Design review of a minibinder against a DUF2785 domain-containing protein from Paenibacillus

Target sequence: MEDTLTLKERLIEIRKNNYQAPSFAPVFDVTLSMMDHIGAPDPFLRDELIYTTLQHWVTQGMYTSDQLLQLLHICLDKHHLFYKIGEKGTDSVFTRSFSVLLIPLILFADRQNPFLRGGDTEMIKNELVAYLLMENDLRGYTGDTGWAHAMAHAADAFEDLARSEHMRQPALVEILNTLQAKICNHQYTFINEEDERTVAAVVTVLDRNILADDEIAGWIERFGTAPKPGRFPDDHVLGTNVKCFLRSLYFRVLNHEAHHKYTDIILKTLRRLEPAGE

Starting binder: SSEANAAFLGSVGPLSQQQQDLIVRQIEIQVDNVMDENGDDNVTDDLLLEAAKDWVYEGENPVLKALSEKEKKAVIEIIFFVHREKKAERARQA

Modelled complex:
């Protein structure tokens, strides 16, 4: 039997009631319905209603640990995180990128009341790495359909993962390498602060004090040797993405107590990206 | 198995275990994607080969783009093996 109110109308009422548990259905049943629409092209439904309601309900402690674990597995599945993976320029990106955005919420809940094991965090990291490497739709703001923001949402999730004591040296290196690989793309020029969101993730990795100085310096230096297609405008797209990221990283570490030591390798790498003889 | 496919990939080049596992996981995801998009019974060898070549050679995946020619060919072989396994598995679940 069809409900007389749509999901959108129900979520507007939940919002008006300060995100209290609704009387018409259990919280988790509404949550499953929201996940069926997490990729709605209407940004008011997707972002303002669905994501915001999930954010409030997770932070208010409305879910059991078993429900949060079930939500995590839904987010990571082929109908969500990997839904039509590789497609670009379509509405499918919204399902993927907003599924990513729920991972920081789940990791936040785990920090407040731990329920994830080391194997769970390793699985989350593995799936996010695969996702970001396979994601081809890197648009930020899409106009009438609102934010896609896959790169920034993935950076946020990696930032949260990097805080976990379960993330050791191999995992932190993999996070850095994955972020570098997508910054060094020649397909889409980042203009919606993806560089700053990525810098936040990188600084969180650096704050762990697990990686050796030479590992970090080597990682920074490798931005200068990203393979170029050798064609206009692709080389300019790549160069812009790399330079914007390195400049944002430079200023973030410039006055940092522990990380200012990387300013020289960042500047050296930026100079290597300049045209010869200039 | 995932382990066997990773070992095969490692036998043709200098990839670390972590890189092998990551590539195999992406292959598993990509084969699911191809099967879901086209329907399980509609993925012919010609369709799969075209999709595999496009993904490995023409796509934007930075890890695949960095692979040697030998490694790229191994990835295509693994794609076909993974498709056979997934097709059999889905048929048993039907």
């Amino acid at each position: 039997m069809e409900d007389t109110l749509t999901l959108k109308e129900r979520l507007i009422e939940i919002r008006k009631n300060n995100y209290q548990a609704p009387s018409f259905a259990p919280v988790f049943d509404v949550t499953l319905s929201m996940m069926d629409h997490i990729g709605a092209p209407d940004p008011f439904l997707r972002d303002e209603l669905i994501y915001t309601t999930l954010q409030h309900w997770v932070t208010q402690g409305m879910y059991t640990s078993d429900q949060l674990l079930q939500l995590l597995h839904i987010c990571l599945d082929k109908h969500h995180l990997f839904y039509k993976i590789g497609e670009k320029g379509t509405d499918s990106v919204f399902t993927r990128s907003f599924s990513v955005l729920l991972i920081p919420l789940i990791l936040f809940a785990d920090r407040q009341n731990p329920f994830l094991r080391g194997g769970d965090t390793e699985m989350i990291k593995n799936e996010l790495v695969a996702y970001l490497l396979m994601e081809n739709d890197l648009r930020g703001y899409t106009g009438d359909t609102g934010w896609a923001h896959a790169m920034a949402h993935a950076a946020d999730a990696f930032e949260d993962l990097a805080r976990s004591e379960h993330m050791r040296q191999p995992a932190l290196v993999e996070i850095l390498n994955t972020l570098q690989a997508k910054i060094c793309n020649h397909q889409y020029t980042f203009i919606n602060e993806e560089d700053e969101r990525t810098v936040a993730a990188v600084v969180t990795v650096l704050d762990r004090n697990i990686l050796a100085d030479d590992e970090i310096a080597g990682w920074i230096e490798r931005f200068g040797t990203a393979p170029k297609p050798g064609r206009f405008p692709d080389d300019h797209v790549l160069g812009t993405n790399v330079k914007c990221f390195l400049r944002s990283l430079y200023f973030r570490v410039l006055n940092h107590e522990a990380h200012h030591k990387y300013t020289d390798i960042i500047l050296k790498t930026l100079r290597r990206l300049e045209p010869a003889g200039e | 198995s995932s382990e066997a496919n990773a070992a095969f990939l490692g036998s043709v080049g200098p990839l670390s275990q972590q890189q092998q596992d990551l590539i195999v996981r992406q292959i598993e995801i990509q084969v699911d994607n191809v099967m879901d998009e086209n329907g399980d019974d509609n993925v012919t060898d010609d369709l799969l080969l075209e999709a595999a070549k496009d993904w490995v050679y023409e796509g934007e995946n930075p890890v695949l783009k960095a692979l040697s020619e030998k490694e790229k060919k191994a990835v295509i072989e693994i794609i076909f093996f993974v498709h056979r396994e997934k097709k059999a598995e889905r048929a048993r679940q039907a």

All structures and all effects of sequence changes described here were predicted by computation, not measured.

The first trial combined the binder loop changes Glu60Ser and Asn61Phe. Glu60 had rested against target Gln187, while Asn61 only grazed target Leu133 and Met134. The result was a large predicted loss. The binder shifted, with Ser60 forming a backbone hydrogen bond to target Lys88 and Phe61 lying against target Gly86 and Glu87. Binder Gln18 lost its hold on target Glu174, which the new loop contacts apparently could not offset.

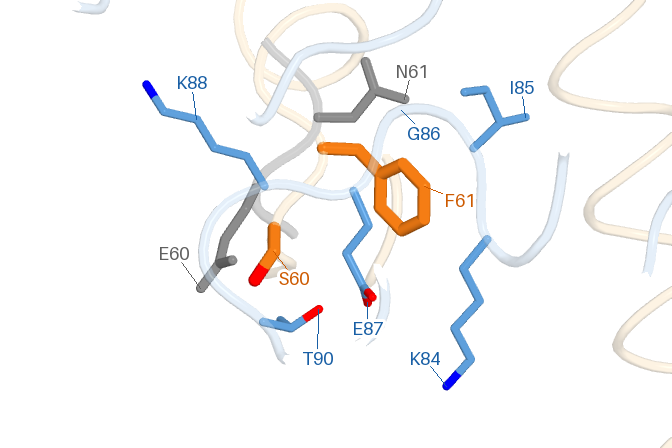
Glu60Ser and Asn61Phe near target Gly86, Glu87 and Lys88, with the old binder overlaid on the new pose, old side chains in gray, new ones in orange and target residues in blue. The close-ups each come from a single predicted structure, whose polar contacts are dashed; the text counts only contacts that most of the models share.

The second trial made the single change Glu60Asp, shortening the side chain beside target Gln187. It was predicted to be neutral, and the starting design remained the parent sequence. Asp60 kept that contact and added a hydrogen bond to Gln187, suggesting that either acidic residue could serve.

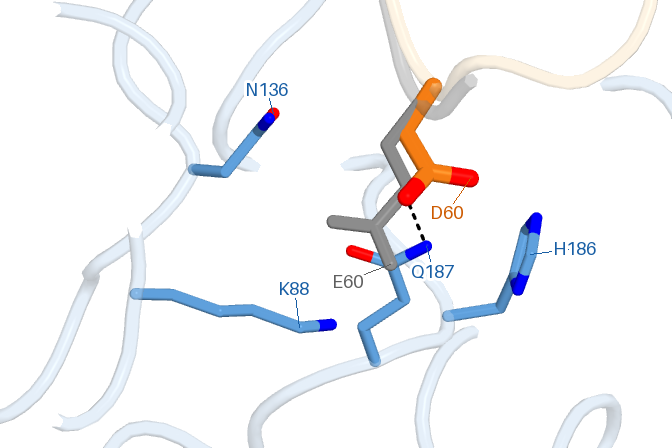
Glu60Asp with target Lys88, Asn136, His186 and Gln187.

Next came Asn33Asp with Glu60Leu. Asn33, on the binder's second helix, had touched target Ile85 and hydrogen-bonded to its backbone, while Glu60 met target Gln187. The calculation strongly disfavored the pair. In a shifted pose, Asp33 touched target Lys84 instead, and Leu60 reached target Asn136, Leu138, Lys182 and Gln187. Aspartate cannot donate a side-chain hydrogen bond as asparagine does, which may have mattered, but neither change was tested alone.

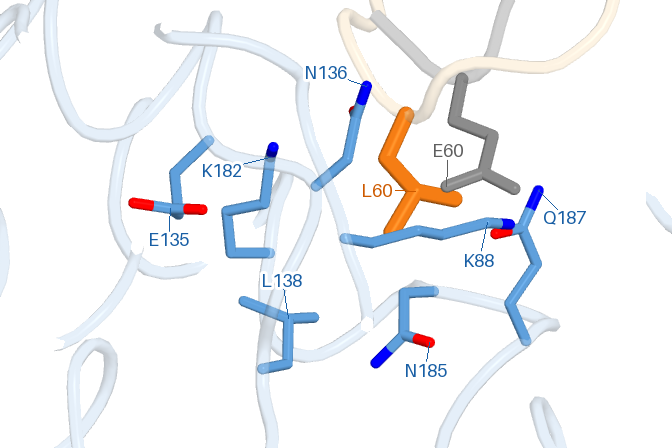
Glu60Leu with target Asn136, Leu138, Lys182 and Gln187.

The fourth trial paired Asn33Gln, at the contact with target Ile85, with Asn61Glu, at the edge of target Leu133 and Met134. Predicted binding was much weaker. The binder adopted a different pose in which neither new residue held a steady contact, leaving the responsible change unclear.

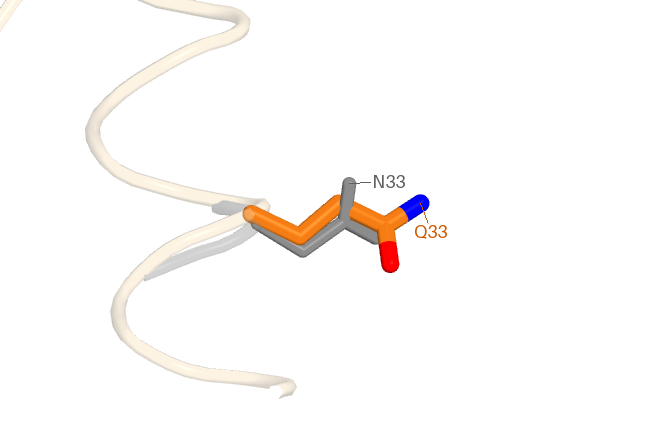
Asn33Gln, with the old binder overlaid on the new pose and no target residue near enough to show.

Asn33Lys and Glu60Phe then replaced the residues facing target Ile85 and Gln187. Together they were predicted to destabilize the complex greatly. The binder moved, neither replacement settled against the target, and binder Lys65 lost its hydrogen bond to target His186. Adding a positive charge while removing a negative one may have been unwelcome near target Lys84 and Lys88.

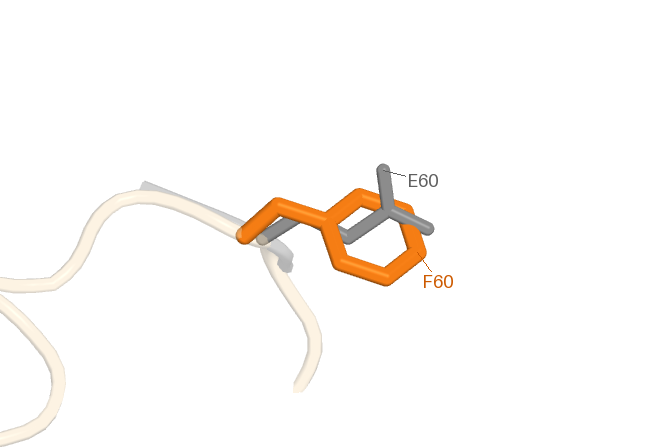
Glu60Phe, with the old binder overlaid on the new pose and no target residue near enough to show.

The sixth trial revisited the same contacts, target Ile85 and Gln187, by combining Asn33Asp with Glu60Ser. This pair was predicted to be highly deleterious. The binder could not be placed reliably, so there were no trustworthy contacts to explain the result.

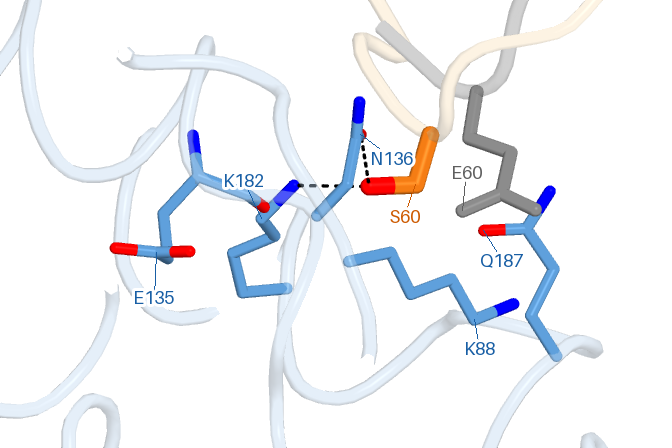
Glu60Ser with target Lys88, Asn136, Lys182 and Gln187.

Glu60Lys, tested alone, reversed the charge beside target Gln187. A large predicted loss followed. Lys60 still touched Gln187, but binder Gln26 and Val63 came away from target Leu133, and binder Lys65 no longer bonded to target His186. Given that aspartate was tolerated, this position probably preferred a negative charge, perhaps because target Lys88 lay nearby.

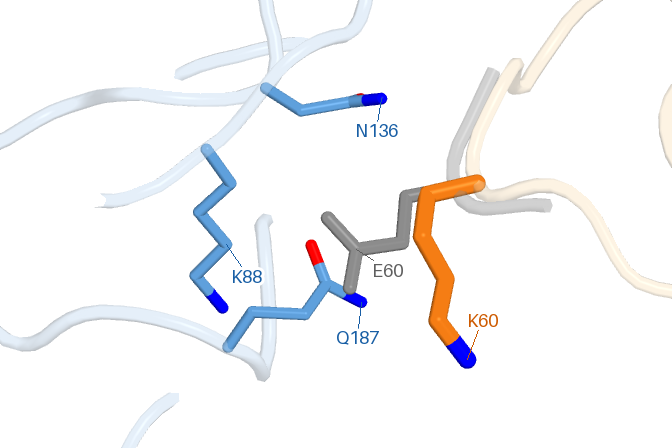
Glu60Lys with target Lys88, Asn136 and Gln187.

The eighth trial, Leu22Phe, enlarged a residue of the binder's second helix that had nestled against target Val129, Ala130 and Leu133. Predicted binding fell sharply. Phe22 found no stable contact, the pose shifted, and binder Gln18 parted from target Glu174. The rigid ring was probably too bulky for this nonpolar patch on a target helix.

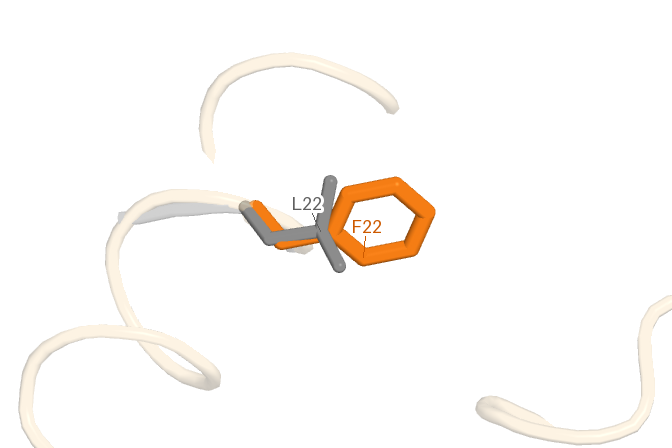
Leu22Phe, with the old binder overlaid on the new pose and no target residue near enough to show.

Gln30Trp and Asn33Leu were tried together on the same binder helix. Gln30 had only brushed target Met134, while Asn33 bonded to the backbone of target Ile85. The pair gave a predicted gain and was carried into the parent sequence. Leu33 gave up the hydrogen bond and lay against target Lys84 and Ile85, whereas Trp30 remained marginal to Met134. Nonpolar contact with this target loop was a plausible explanation, although the credit could not be assigned to either change.

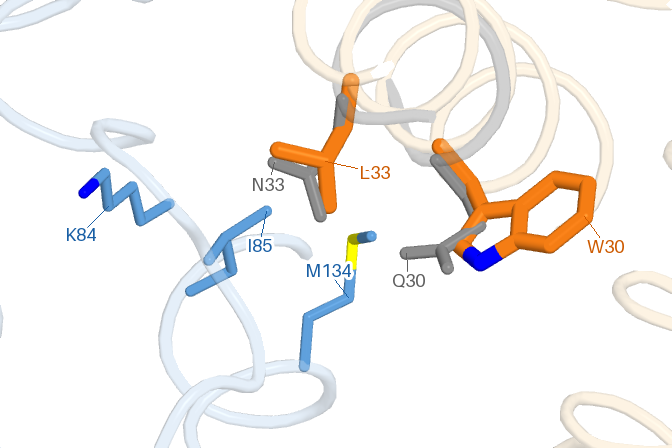
Gln30Trp and Asn33Leu with target Lys84, Ile85 and Met134.

The tenth trial was Gln26Met. In the new parent sequence, Gln26 touched target Ala130 and Met134 but no longer reached Leu133. The calculation favored this change, and it too was kept. Met26 contacted Ala130 and Met134 and recovered Leu133. A flexible, nonpolar side chain of similar length likely suited this hydrophobic surface better than an amide.

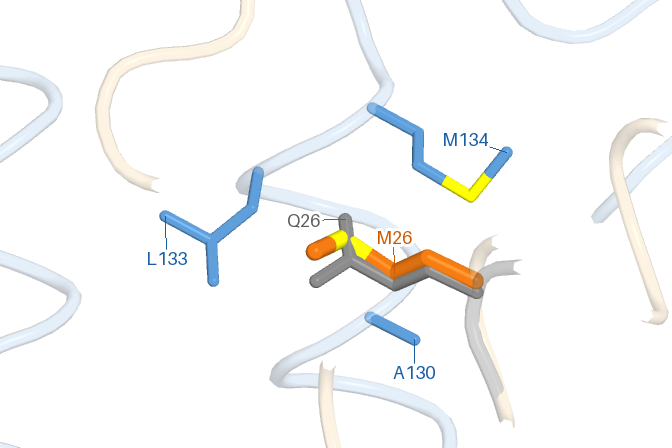
Gln26Met with target Ala130, Leu133 and Met134.

Leu22Trp was then combined with Trp55Leu. Leu22 had covered target Val129, Ala130 and Leu133, while Trp55, on the binder's third helix, made only glancing contact with target Met134. Predicted binding was far weaker. Trp22 lost Ala130 and hydrogen-bonded to target Glu174, which lost its bond to binder Gln18, and Leu55 had no steady target contact. Excess bulk at position 22 would agree with the phenylalanine result, though removing Trp55 may also have contributed.

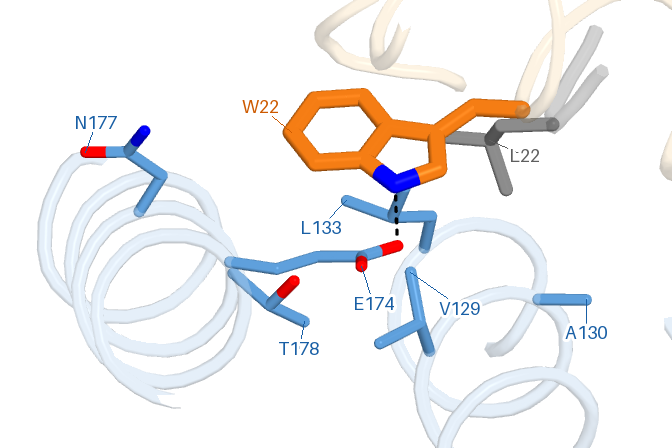
Leu22Trp with target Val129, Ala130, Leu133 and Glu174.

The twelfth trial, Ile29Phe, altered the second-helix residue lying against target Phe82 and Met134. It was predicted to destabilize the complex substantially. Phe29 retained both neighbors and added target Ile85, but farther along the helix, binder Gln18 lost contacts with target Pro170 and Glu174, and binder Leu22 left target Val129. The ring may have fitted locally only by unseating that end of the helix.

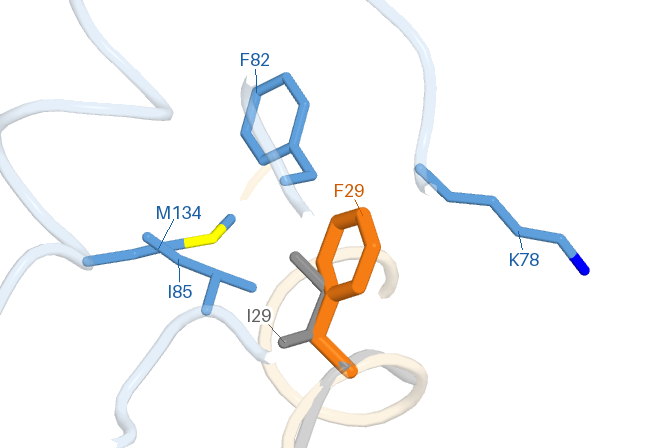
Ile29Phe near target Phe82, Ile85 and Met134, with the old binder overlaid on the new pose.

Ile29Asn was next paired with Glu60Trp. Ile29 had contacted target Phe82 and Met134, and Glu60 by now formed a salt bridge with target Lys88 while touching target Asn136 and Gln187. The combination was strongly disfavored by the calculation. In a shifted pose, Asn29 lost Phe82 and bonded to the backbone of target Ile85, while Trp60 lay against target His186. Losing the nonpolar fit, the salt bridge or both could account for the result.

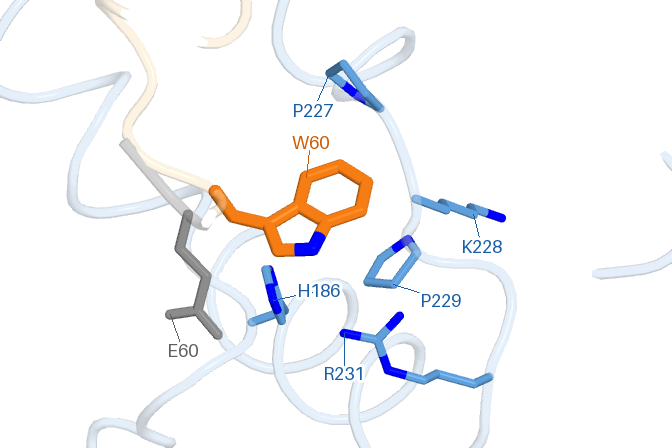
Glu60Trp near target His186, with the old binder overlaid on the new pose.

The fourteenth trial combined Glu60Asp, at the salt bridge to target Lys88, with Val63Ile, where the binder's fourth helix met target Leu133. Predicted binding was essentially unchanged, and the parent sequence was retained. Asp60 kept the salt bridge and hydrogen-bonded to target Gln187, and Ile63 still touched Leu133. Both changes preserved the original chemistry, which probably explained their tolerance.

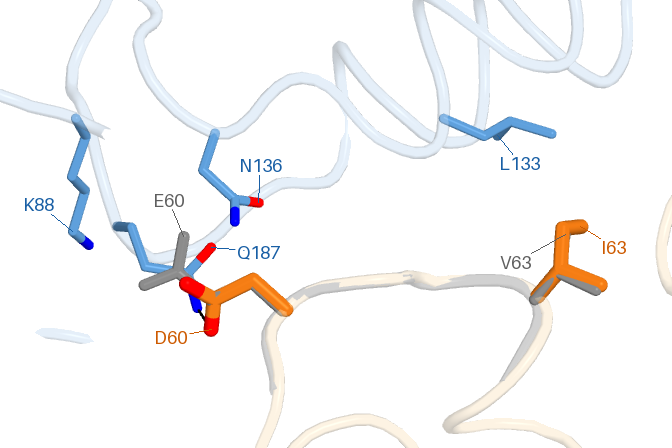
Glu60Asp and Val63Ile with target Lys88, Leu133, Asn136 and Gln187.

Leu33Arg was then tried with Glu60Asp. Leu33 had rested on target Lys84 and Ile85, and Glu60 was paired with target Lys88. The changes were predicted to be neutral and were not adopted. Arg33 touched Lys84 and hydrogen-bonded to the backbone of both loop residues, while Asp60 bonded to target Gln187 without the salt bridge. Backbone bonding may have substituted for leucine's nonpolar contact, so positive charge at position 33 was not in itself prohibitive.

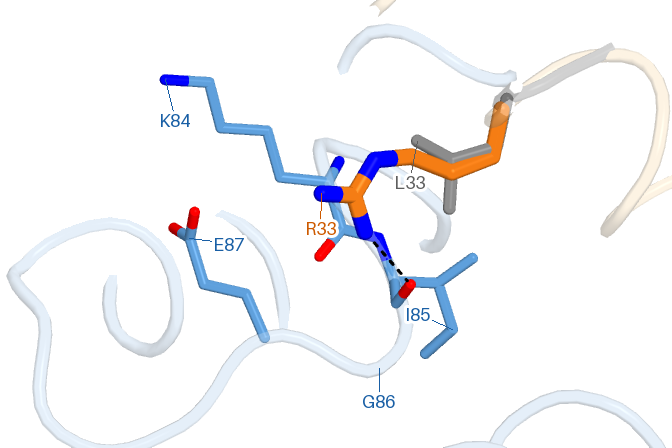
Leu33Arg with target Lys84, Ile85, Gly86 and Glu87.

The best design came from the tenth trial and carried Gln26Met, Gln30Trp and Asn33Leu. Its interface was confidently modelled, and its predicted binding was much stronger than that of the starting binder.

Final binder: SSEANAAFLGSVGPLSQQQQDLIVRMIEIWVDLVMDENGDDNVTDDLLLEAAKDWVYEGENPVLKALSEKEKKAVIEIIFFVHREKKAERARQA

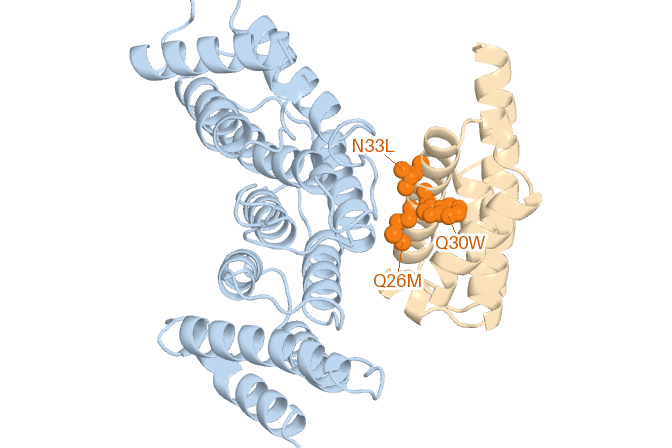
The final complex, with the target in pale blue, the binder in pale orange and the side chains changed from the start as orange spheres.

Overall, the predictions favored a binder helix presenting nonpolar, nonaromatic side chains to target Phe82, Val129, Ala130, Leu133 and Met134, specifically Leu22, Met26 and Ile29. Against target Lys84 and Ile85, they favored Leu33, introduced alongside Trp30, and tolerated arginine. Binder position 60, near target Lys88 and Gln187, did best with glutamate or aspartate. Polar contacts framed this core, joining binder Gln18 to target Pro170 and Glu174, binder Arg25 to target Glu127, binder Asp36 to target Lys78, and binder Lys65 to target His186, though none of those binder residues was varied. The calculations argued against aromatic rings at binder positions 22 and 29, against giving up the acid at 60, and against new local contacts that came at the expense of Gln18's hold on the target.